Mutating a nanobody against a thioredoxin-like protein

The starting design is a nanobody that sits against the loops and helices of a thioredoxin-like fold domain-containing protein from the Bacteroidota/Chlorobiota group. Every structure here is a model, and each effect on binding is predicted from those models, not measured. Numbering runs sequentially along each chain.

Target: MSSARYIDVYTAGCPLCEDAVATVRRLAAPGQTVTVHDLRDAELADRIASLGIRSVPAVAVDGRLAGCCVDRGVDERALRAAGVGA

Starting nanobody: QVQLVESGGGLVQAGGSLRLSCAASGYTSSIIAIGWFRQAPGKEREGVAAMNWETRSTLYADSVKGRFTISRDKGKNTVYLQMDSLKPEDTATYYCAALAFGYNGRADIHWGQGTQVTVSS

Computed backbone of the complex, before any changes:
Amino acid sequence: MSSARYIDVYTAGCPLCEDAVATVRRLAAPGQTVTVHDLRDAELADRIASLGIRSVPAVAVDGRLAGCCVDRGVDERALRAAGVGA
Amino acid sequence: QVQLVESGGGLVQAGGSLRLSCAASGYTSSIIAIGWFRQAPGKEREGVAAMNWETRSTLYADSVKGRFTISRDKGKNTVYLQMDSLKPEDTATYYCAALAFGYNGRADIHWGQGTQVTVSS
């Protein structure tokens, strides 16, 4: 089983977004690259469409959205299940 | 809580122009960024132009740079997409979308219903 390599966190600077960034950075393994994308920067409009992002925070692991962040709070179990820290 | 309504679509000859409008209503003070997307039949929706709500800084897809202009009247909740030098490949449903703060620590993307643009050769 291949380890996940790329973790992308999408944020608009909201309070839950800050929690998601902090959690992903804490959980990520040394070989995993974490990139934070601020959707307040218009340069990221295409990623909203291509990934189907409907709300932020959102986390993608190797290009696939994780189910971490759809309700309240950041779900660490969902992040690990998606491959963060593996 | 944020509603978006597009207008201004239609049929136009190649080389022509159209101006799309996106009227935002509801809790518009929560808007962070707003943009235009388009989707042709059988294709994925793609970003066309975007604007940061506060700073009004803009970004354009490479395919429309120099031809399309996103703008907004100061103090108004209407965003425009001026489309010049239109090509048949610009044919699509055009959507307005806004990224806006919610009240649970999240931000949501709100979509309009779309307006059809058809460019005949």
């Amino acid at each position: 089983m291949s380890s996940a390599r790329y973790i992308d966190v999408y944020t608009a600077g909201c309070p839950l977004c800050e929690d998601a960034v902090a959690t992903v950075r804490r959980l990520a393994a040394p070989g995993q690259t974490v990139t934070v994308h601020d959707l307040r920067d218009a340069e990221l409009a295409d990623r909203i469409a291509s990934l189907g992002i409907r709300s932020v925070p959102a986390v993608a692991v190797d290009g696939r959205l994780a189910g971490c962040c759809v309700d309240r709070g950041v779900d660490e179990r969902a992040l690990r299940a998606a491959g963060v820290g593996a | 809580q944020v509603q978006l309504v597009e207008s201004g679509g239609g049929l136009v000859q190649a080389g022509g122009s159209l101006r799309l409008s996106c009227a935002a209503s509801g809790y518009t003070s929560s808007i962070i960024a707003i943009g235009w997307f388009r989707q042709a039949p059988g294709k994925e929706r793609e970003g066309v132009a975007a604007m940061n709500w506060e700073t009004r800084s803009t970004l354009y897809a490479d395919s429309v740079k120099g031809r399309f202009t996103i703008s907004r009247d100061k103090g108004k909740n209407t965003v425009y997409l001026q489309m010049d030098s239109l090509k048949p490949e610009d044919t699509a449903t055009y959507y307005c979308a806004a990224l806006a703060f919610g009240y649970n620590g999240r931000a949501d993307i709100h979509w309009g219903q779309g307006t059809q643009v058809t460019v005949s050769s």

In CDR3, the binder's G105, A107 and I109 form backbone-to-backbone hydrogen bonds with the target's L16, V56 and R54, respectively. The binder's R106 hydrogen-bonds to target S55 and the C69 backbone, while its L99 and F101 rest on target L39 and C14. CDR1 and CDR2 meet the target loop around R40 to E43, and the framework lies against target A45, D46 and A49.

What happens on changing T to S at position 55 of the binder, a CDR2 residue with no stable target contact? The mutant is more likely to bind, by the model, and becomes the best design so far. The serine makes no lasting contact either. In the framework, W111 picks up contact with target A49 as F37 loses it, but the contacts offer no clear explanation for the gain.

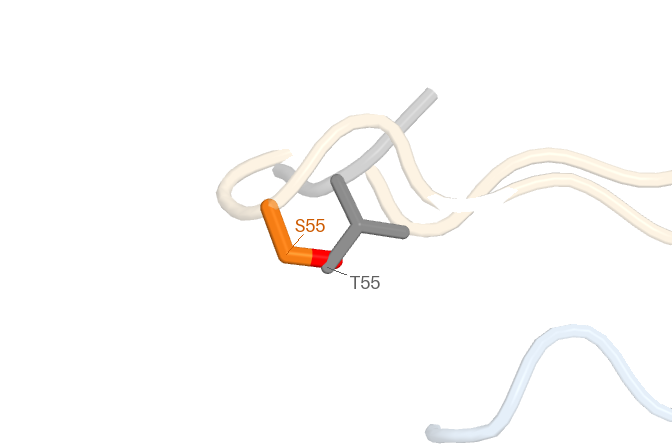
T to S at position 55, with no target residue near enough to draw; close-ups show the old side chain in gray, the new one in orange and target residues in blue. The close-ups each come from a single predicted structure, whose polar contacts are dashed; the text follows the consensus of the predictions, so the two can differ.

In CDR1, the binder's A33 only grazes target L39. What does A to R at position 33 do? It is predicted to boost binding and is carried forward along with the serine. Arginine hydrogen-bonds to the backbone of target L39 and A42. The binder's A107 and D108 also gain hydrogen bonds to target S55, while its A50 and N52 lose their contacts with target A42 and R40. A long side chain ending in hydrogen-bond donors probably reaches loop carbonyls that alanine cannot.

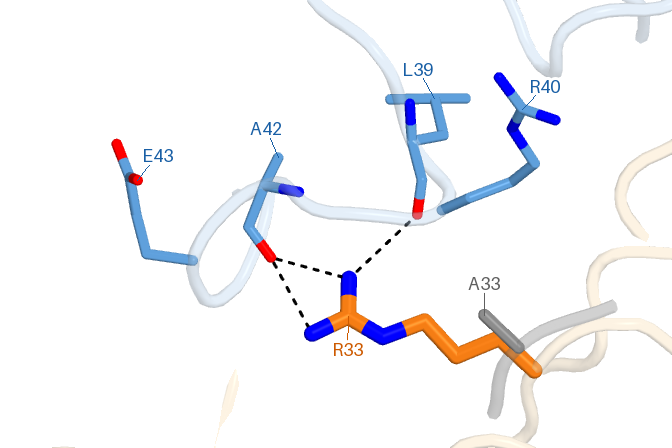
A to R at position 33, with target L39, R40, A42 and E43.

Does reversing a charge in CDR2 matter, with R to E at position 56, where the arginine has no consistent contact? Predicted binding is essentially unchanged, so the best design so far stands. Glutamate also stays clear of the target, which likely explains why the charge counts for little.

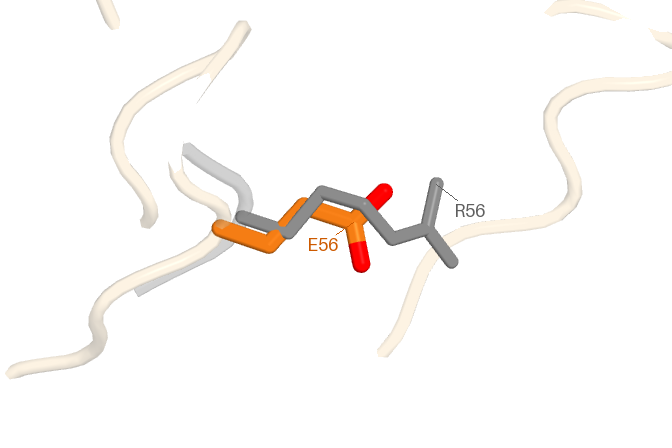
R to E at position 56, with no target residue close enough to show.

The binder's L59, also in CDR2, lies against target E43 and L44. How does L to R at position 59 fare? By the model, this mutant is about as likely to bind, and it is not kept. Arginine rests on target A42 and E43, and the binder's N52 regains its hydrogen bond to the target's R40 backbone. No salt bridge to target E43 appears, so the mutation seems to trade one surface contact for another.

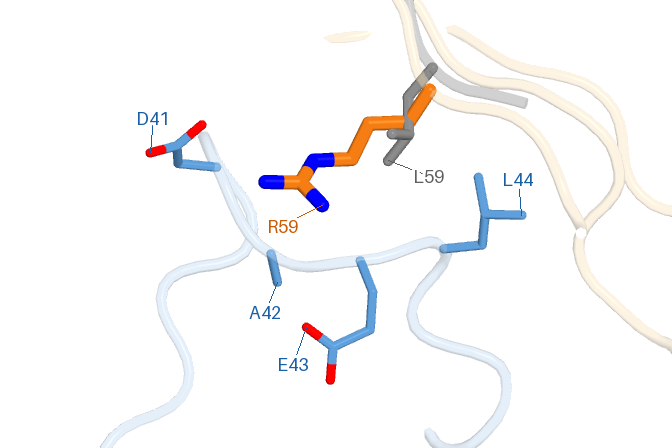
L to R at position 59, beside target D41, A42, E43 and L44.

In CDR3, the backbone of A107 hydrogen-bonds to target S55 and V56. What follows from A to I at position 107? The mutation is predicted to diminish binding sharply and is dropped. Isoleucine keeps the bond to target V56 and packs against A12, C14 and V56, but the S55 bond goes. The binder's R33 gains a bond to the target's R40 backbone, while its I32 and L59 lose their packing. The extra bulk probably nudges the whole nanobody out of its fit.

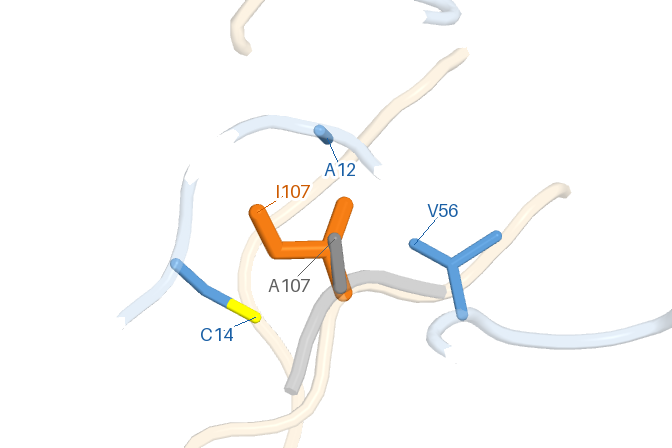
A to I at position 107, with target A12, C14 and V56.

The binder's G105 pairs its backbone with that of target L16, in a helix. What is the effect of G to V at position 105? The mutant is less likely to bind, by the model, and is set aside. Valine preserves that bond and adds packing on target P15 and L16, yet the binder's A107 and D108 lose their bonds to target S55. Glycine may permit a bend in CDR3 that a branched residue strains.

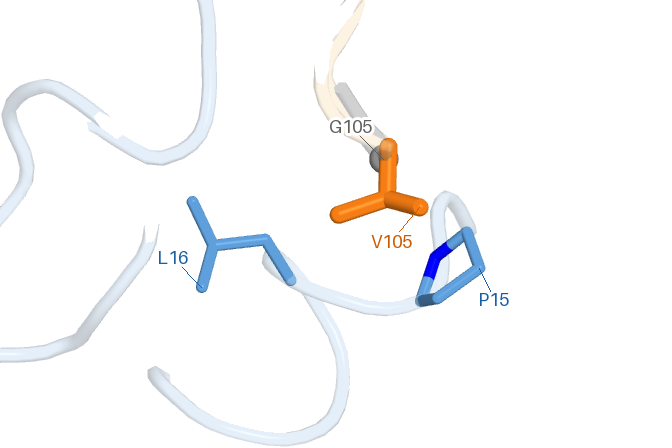
G to V at position 105, next to target P15 and L16.

What about G to P at position 105, replacing the same glycine that bonds to target L16? Predicted binding falls steeply, and glycine stays. Proline also packs on target P15 and L16 and costs the same bonds to S55, but now the L16 backbone bond disappears too. Proline has no amide hydrogen to donate and restricts the backbone, which plausibly makes it more costly than valine.

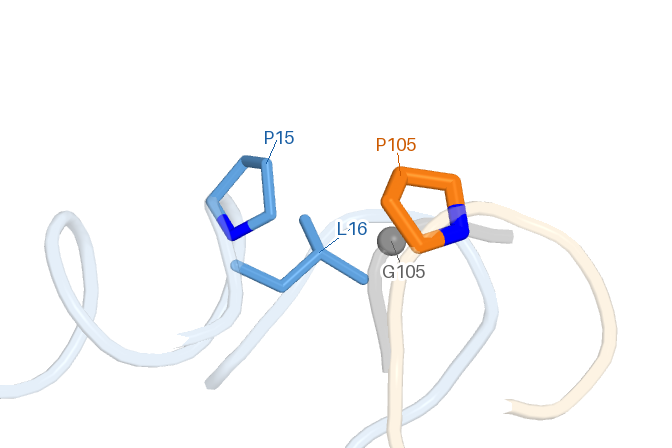
G to P at position 105, next to target P15 and L16.

Further along CDR3, I109 packs against target I53, R54 and S55 and pairs with the R54 backbone. What comes of I to E at position 109? The model makes this mutant far less likely to bind, and it is discarded. No reliable pose emerges, so its contacts are unknown. Despite the nearby target arginine, the site probably calls for a hydrophobic side chain, and burying a carboxylate there would be costly.

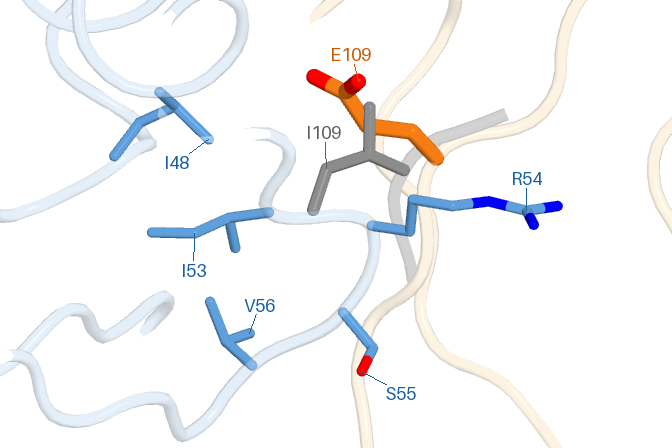
I to E at position 109, with target I48, I53, R54, S55 and V56.

The binder's L99, in CDR3, rests on target A12 and L39. How does the design respond to L to G at position 99? A large loss of binding is predicted, so leucine is retained. Glycine holds no contact with the target. The binder's R33 and I109 now pack on target L39 and its F37 on target A45, while its L59 leaves target L44. These shifts apparently cannot make up for the missing hydrophobic side chain.

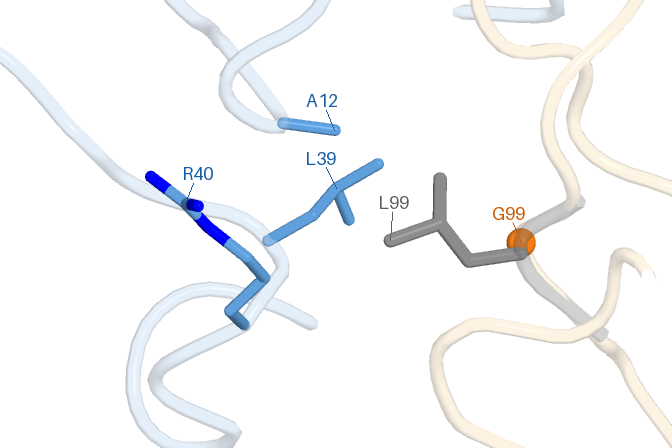
L to G at position 99, with target A12, L39 and R40.

The binder's R33 hydrogen-bonds to the backbone of target L39 and A42. What does R to Y at position 33 bring? It is predicted to diminish binding greatly and is not adopted. The model cannot place this mutant with confidence. Tyrosine can donate a hydrogen bond, but its rigid, uncharged ring probably cannot fit into the loop as a flexible, positively charged chain does.

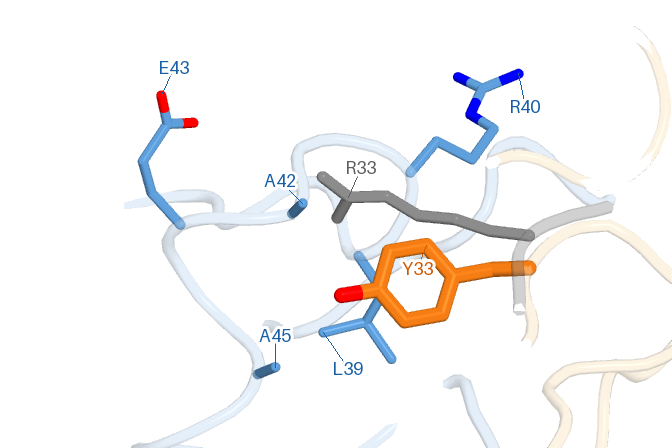
R to Y at position 33, with target L39, R40, A42, E43 and A45.

How much changes with L to A at position 59, shortening the CDR2 residue that lies on target E43 and L44? The predicted chance of binding stays about level, and the best design so far keeps its leucine. Alanine touches only target E43. Since arginine is tolerated too, this position seems to contribute little through its side chain.

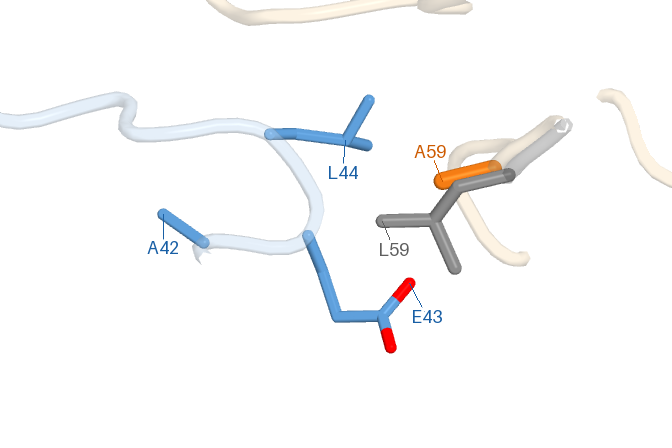
L to A at position 59, beside target A42, E43 and L44.

What if a mutant combines L to S at position 99, D to S at position 108 and I to V at position 109, all in CDR3? Beforehand, the leucine packs on target A12 and L39, the aspartate bonds to target S55, and the isoleucine lies along target I53 to S55. Together the mutations make binding much less likely, by the model, and none is kept. The pose is uncertain. Shrinking both hydrophobic residues is a plausible cause, in line with glycine at position 99, but the blame cannot be divided among the three.

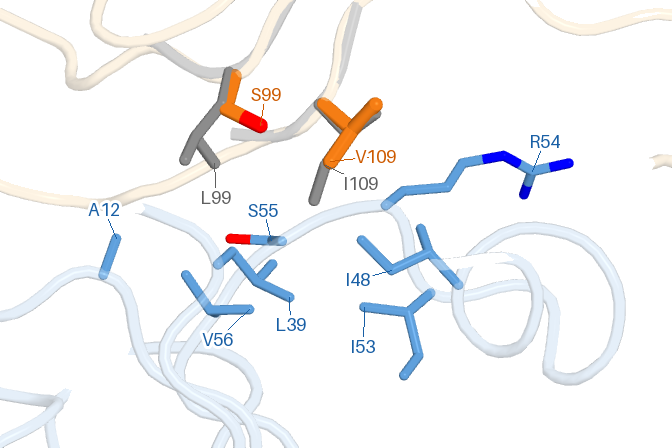
I to V at position 109 and L to S at position 99, overlaid on the earlier design's pose, with target A12, L39, I48, I53, R54, S55 and V56.

How does L to F at position 99 compare, putting a ring where leucine meets target A12 and L39? Predicted binding drops a long way, and the mutant is rejected. It yields no dependable pose. Phenylalanine is hydrophobic but wider and stiffer, so, taken with the glycine result, this suggests a space sized for leucine.

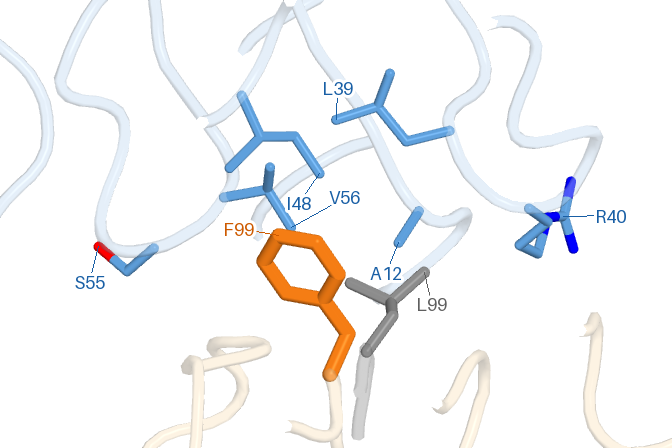
L to F at position 99, with target A12, L39, R40, I48, S55 and V56.

What happens with I to Y at position 109, where isoleucine lies along target I53 to S55 and bonds to the R54 backbone? This is predicted to diminish binding, so isoleucine remains. Tyrosine keeps the backbone bond but packs on target L39, I48 and R54. The binder's L99 loses target A12, while its F37 regains target A49. The ring probably supplies some of the nonpolar surface that glutamate lacks, yet crowds its neighbors.

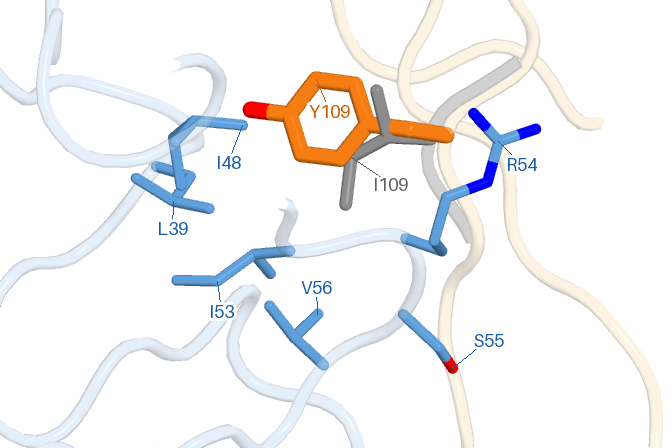
I to Y at position 109, with target L39, I48, I53, R54, S55 and V56.

And A to F at position 107, the residue whose backbone bonds to target S55 and V56? By the model, the mutant is far less likely to bind, and alanine is kept. Phenylalanine packs on target A12 and V56 and retains the V56 bond. The binder's R33 gains a bond to the target's R40 backbone, but its A107 and D108 bonds to target S55 are gone, and its R106 no longer packs on target P57. As with isoleucine, there seems to be too little room for a large side chain.

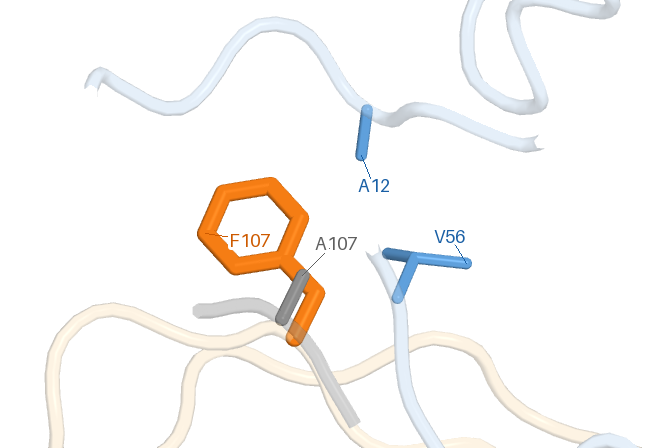
A to F at position 107, with target A12 and V56.

What results from R to K at position 33, F to D at position 101 and D to G at position 108 together? The CDR1 arginine bonds to the backbone of target L39 and A42; in CDR3, the phenylalanine just brushes target A12 and the aspartate bonds to target S55. The combination is predicted to boost binding and becomes the best design so far. Lysine bonds to the backbone of target L39, D41 and E43. The new aspartate has no persistent contact, the glycine only skims target R54 and S55, and the binder's A107 loses its S55 bond. Lysine's compact charged tip may suit the loop's carbonyls, though no mutation can be credited alone.

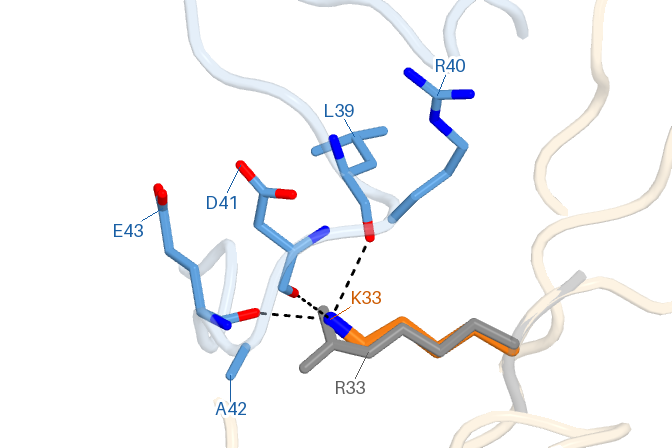
R to K at position 33, with target L39, R40, D41, A42 and E43.

How does CDR3 respond to N to M at position 104, G to M at position 105 and R to I at position 106? The asparagine lightly touches target L16, and the glycine bonds to its backbone. The arginine packs on target L16 and P57 and hydrogen-bonds to S55 and the backbone of P57 and C69. A severe loss of binding is predicted, and the mutant is dropped. The model finds no trustworthy pose. Isoleucine cannot make arginine's side-chain hydrogen bonds, and other replacements for the glycine also fare poorly, so either could be responsible, but their effects are not separated.

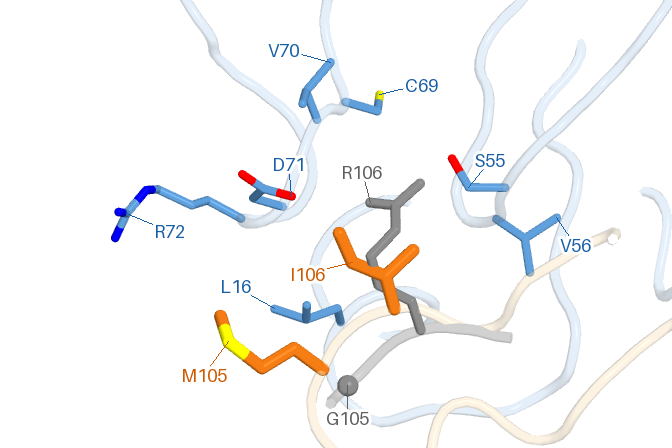
R to I at position 106 and G to M at position 105, with target L16, S55, V56, C69, V70, D71 and R72.

The best design overall differs from the start by A to K at position 33, T to S at position 55, F to D at position 101 and D to G at position 108. By the model, it is far more likely to bind than the starting nanobody, and its interface is predicted with confidence.

Final nanobody: QVQLVESGGGLVQAGGSLRLSCAASGYTSSIIKIGWFRQAPGKEREGVAAMNWESRSTLYADSVKGRFTISRDKGKNTVYLQMDSLKPEDTATYYCAALADGYNGRAGIHWGQGTQVTVSS

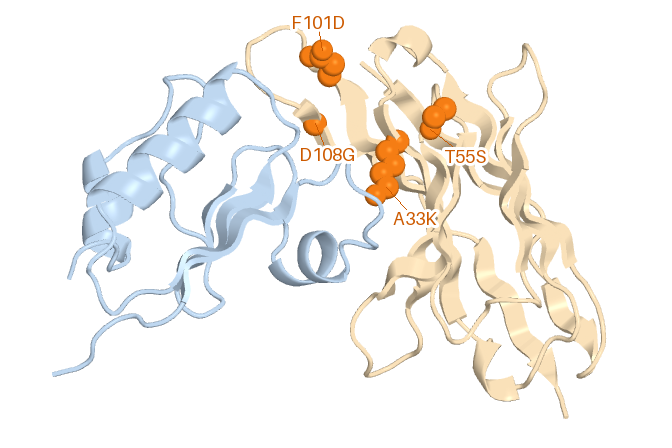
The whole final complex, with the target in pale blue, the binder in pale orange and side chains that differ from the start as orange spheres.

Against this target, the predictions favor a CDR3 that pairs its backbone with target L16, R54 and V56, using glycine at binder position 105 and a small residue such as alanine at 107. They favor leucine at 99 against target A12 and L39, and isoleucine at 109 against target I48, I53 and R54. Binder position 33 does best with a long, flexible, positive side chain that bonds to the backbone of the target's L39 to E43 loop. The binder's R106 also looks worth keeping for its hydrogen bonds, though it is never changed alone. Binder positions 56 and 59 tolerate the replacements tried, and the hydrogen bond from D108 appears dispensable.

The predictions argue against aromatic rings at binder positions 33, 99, 107 and 109, an emptied position 99, a negative charge at 109, and added bulk at 105 or 107. Extra packing at those last two positions does not appear to repay the disturbance to the fit of CDR3.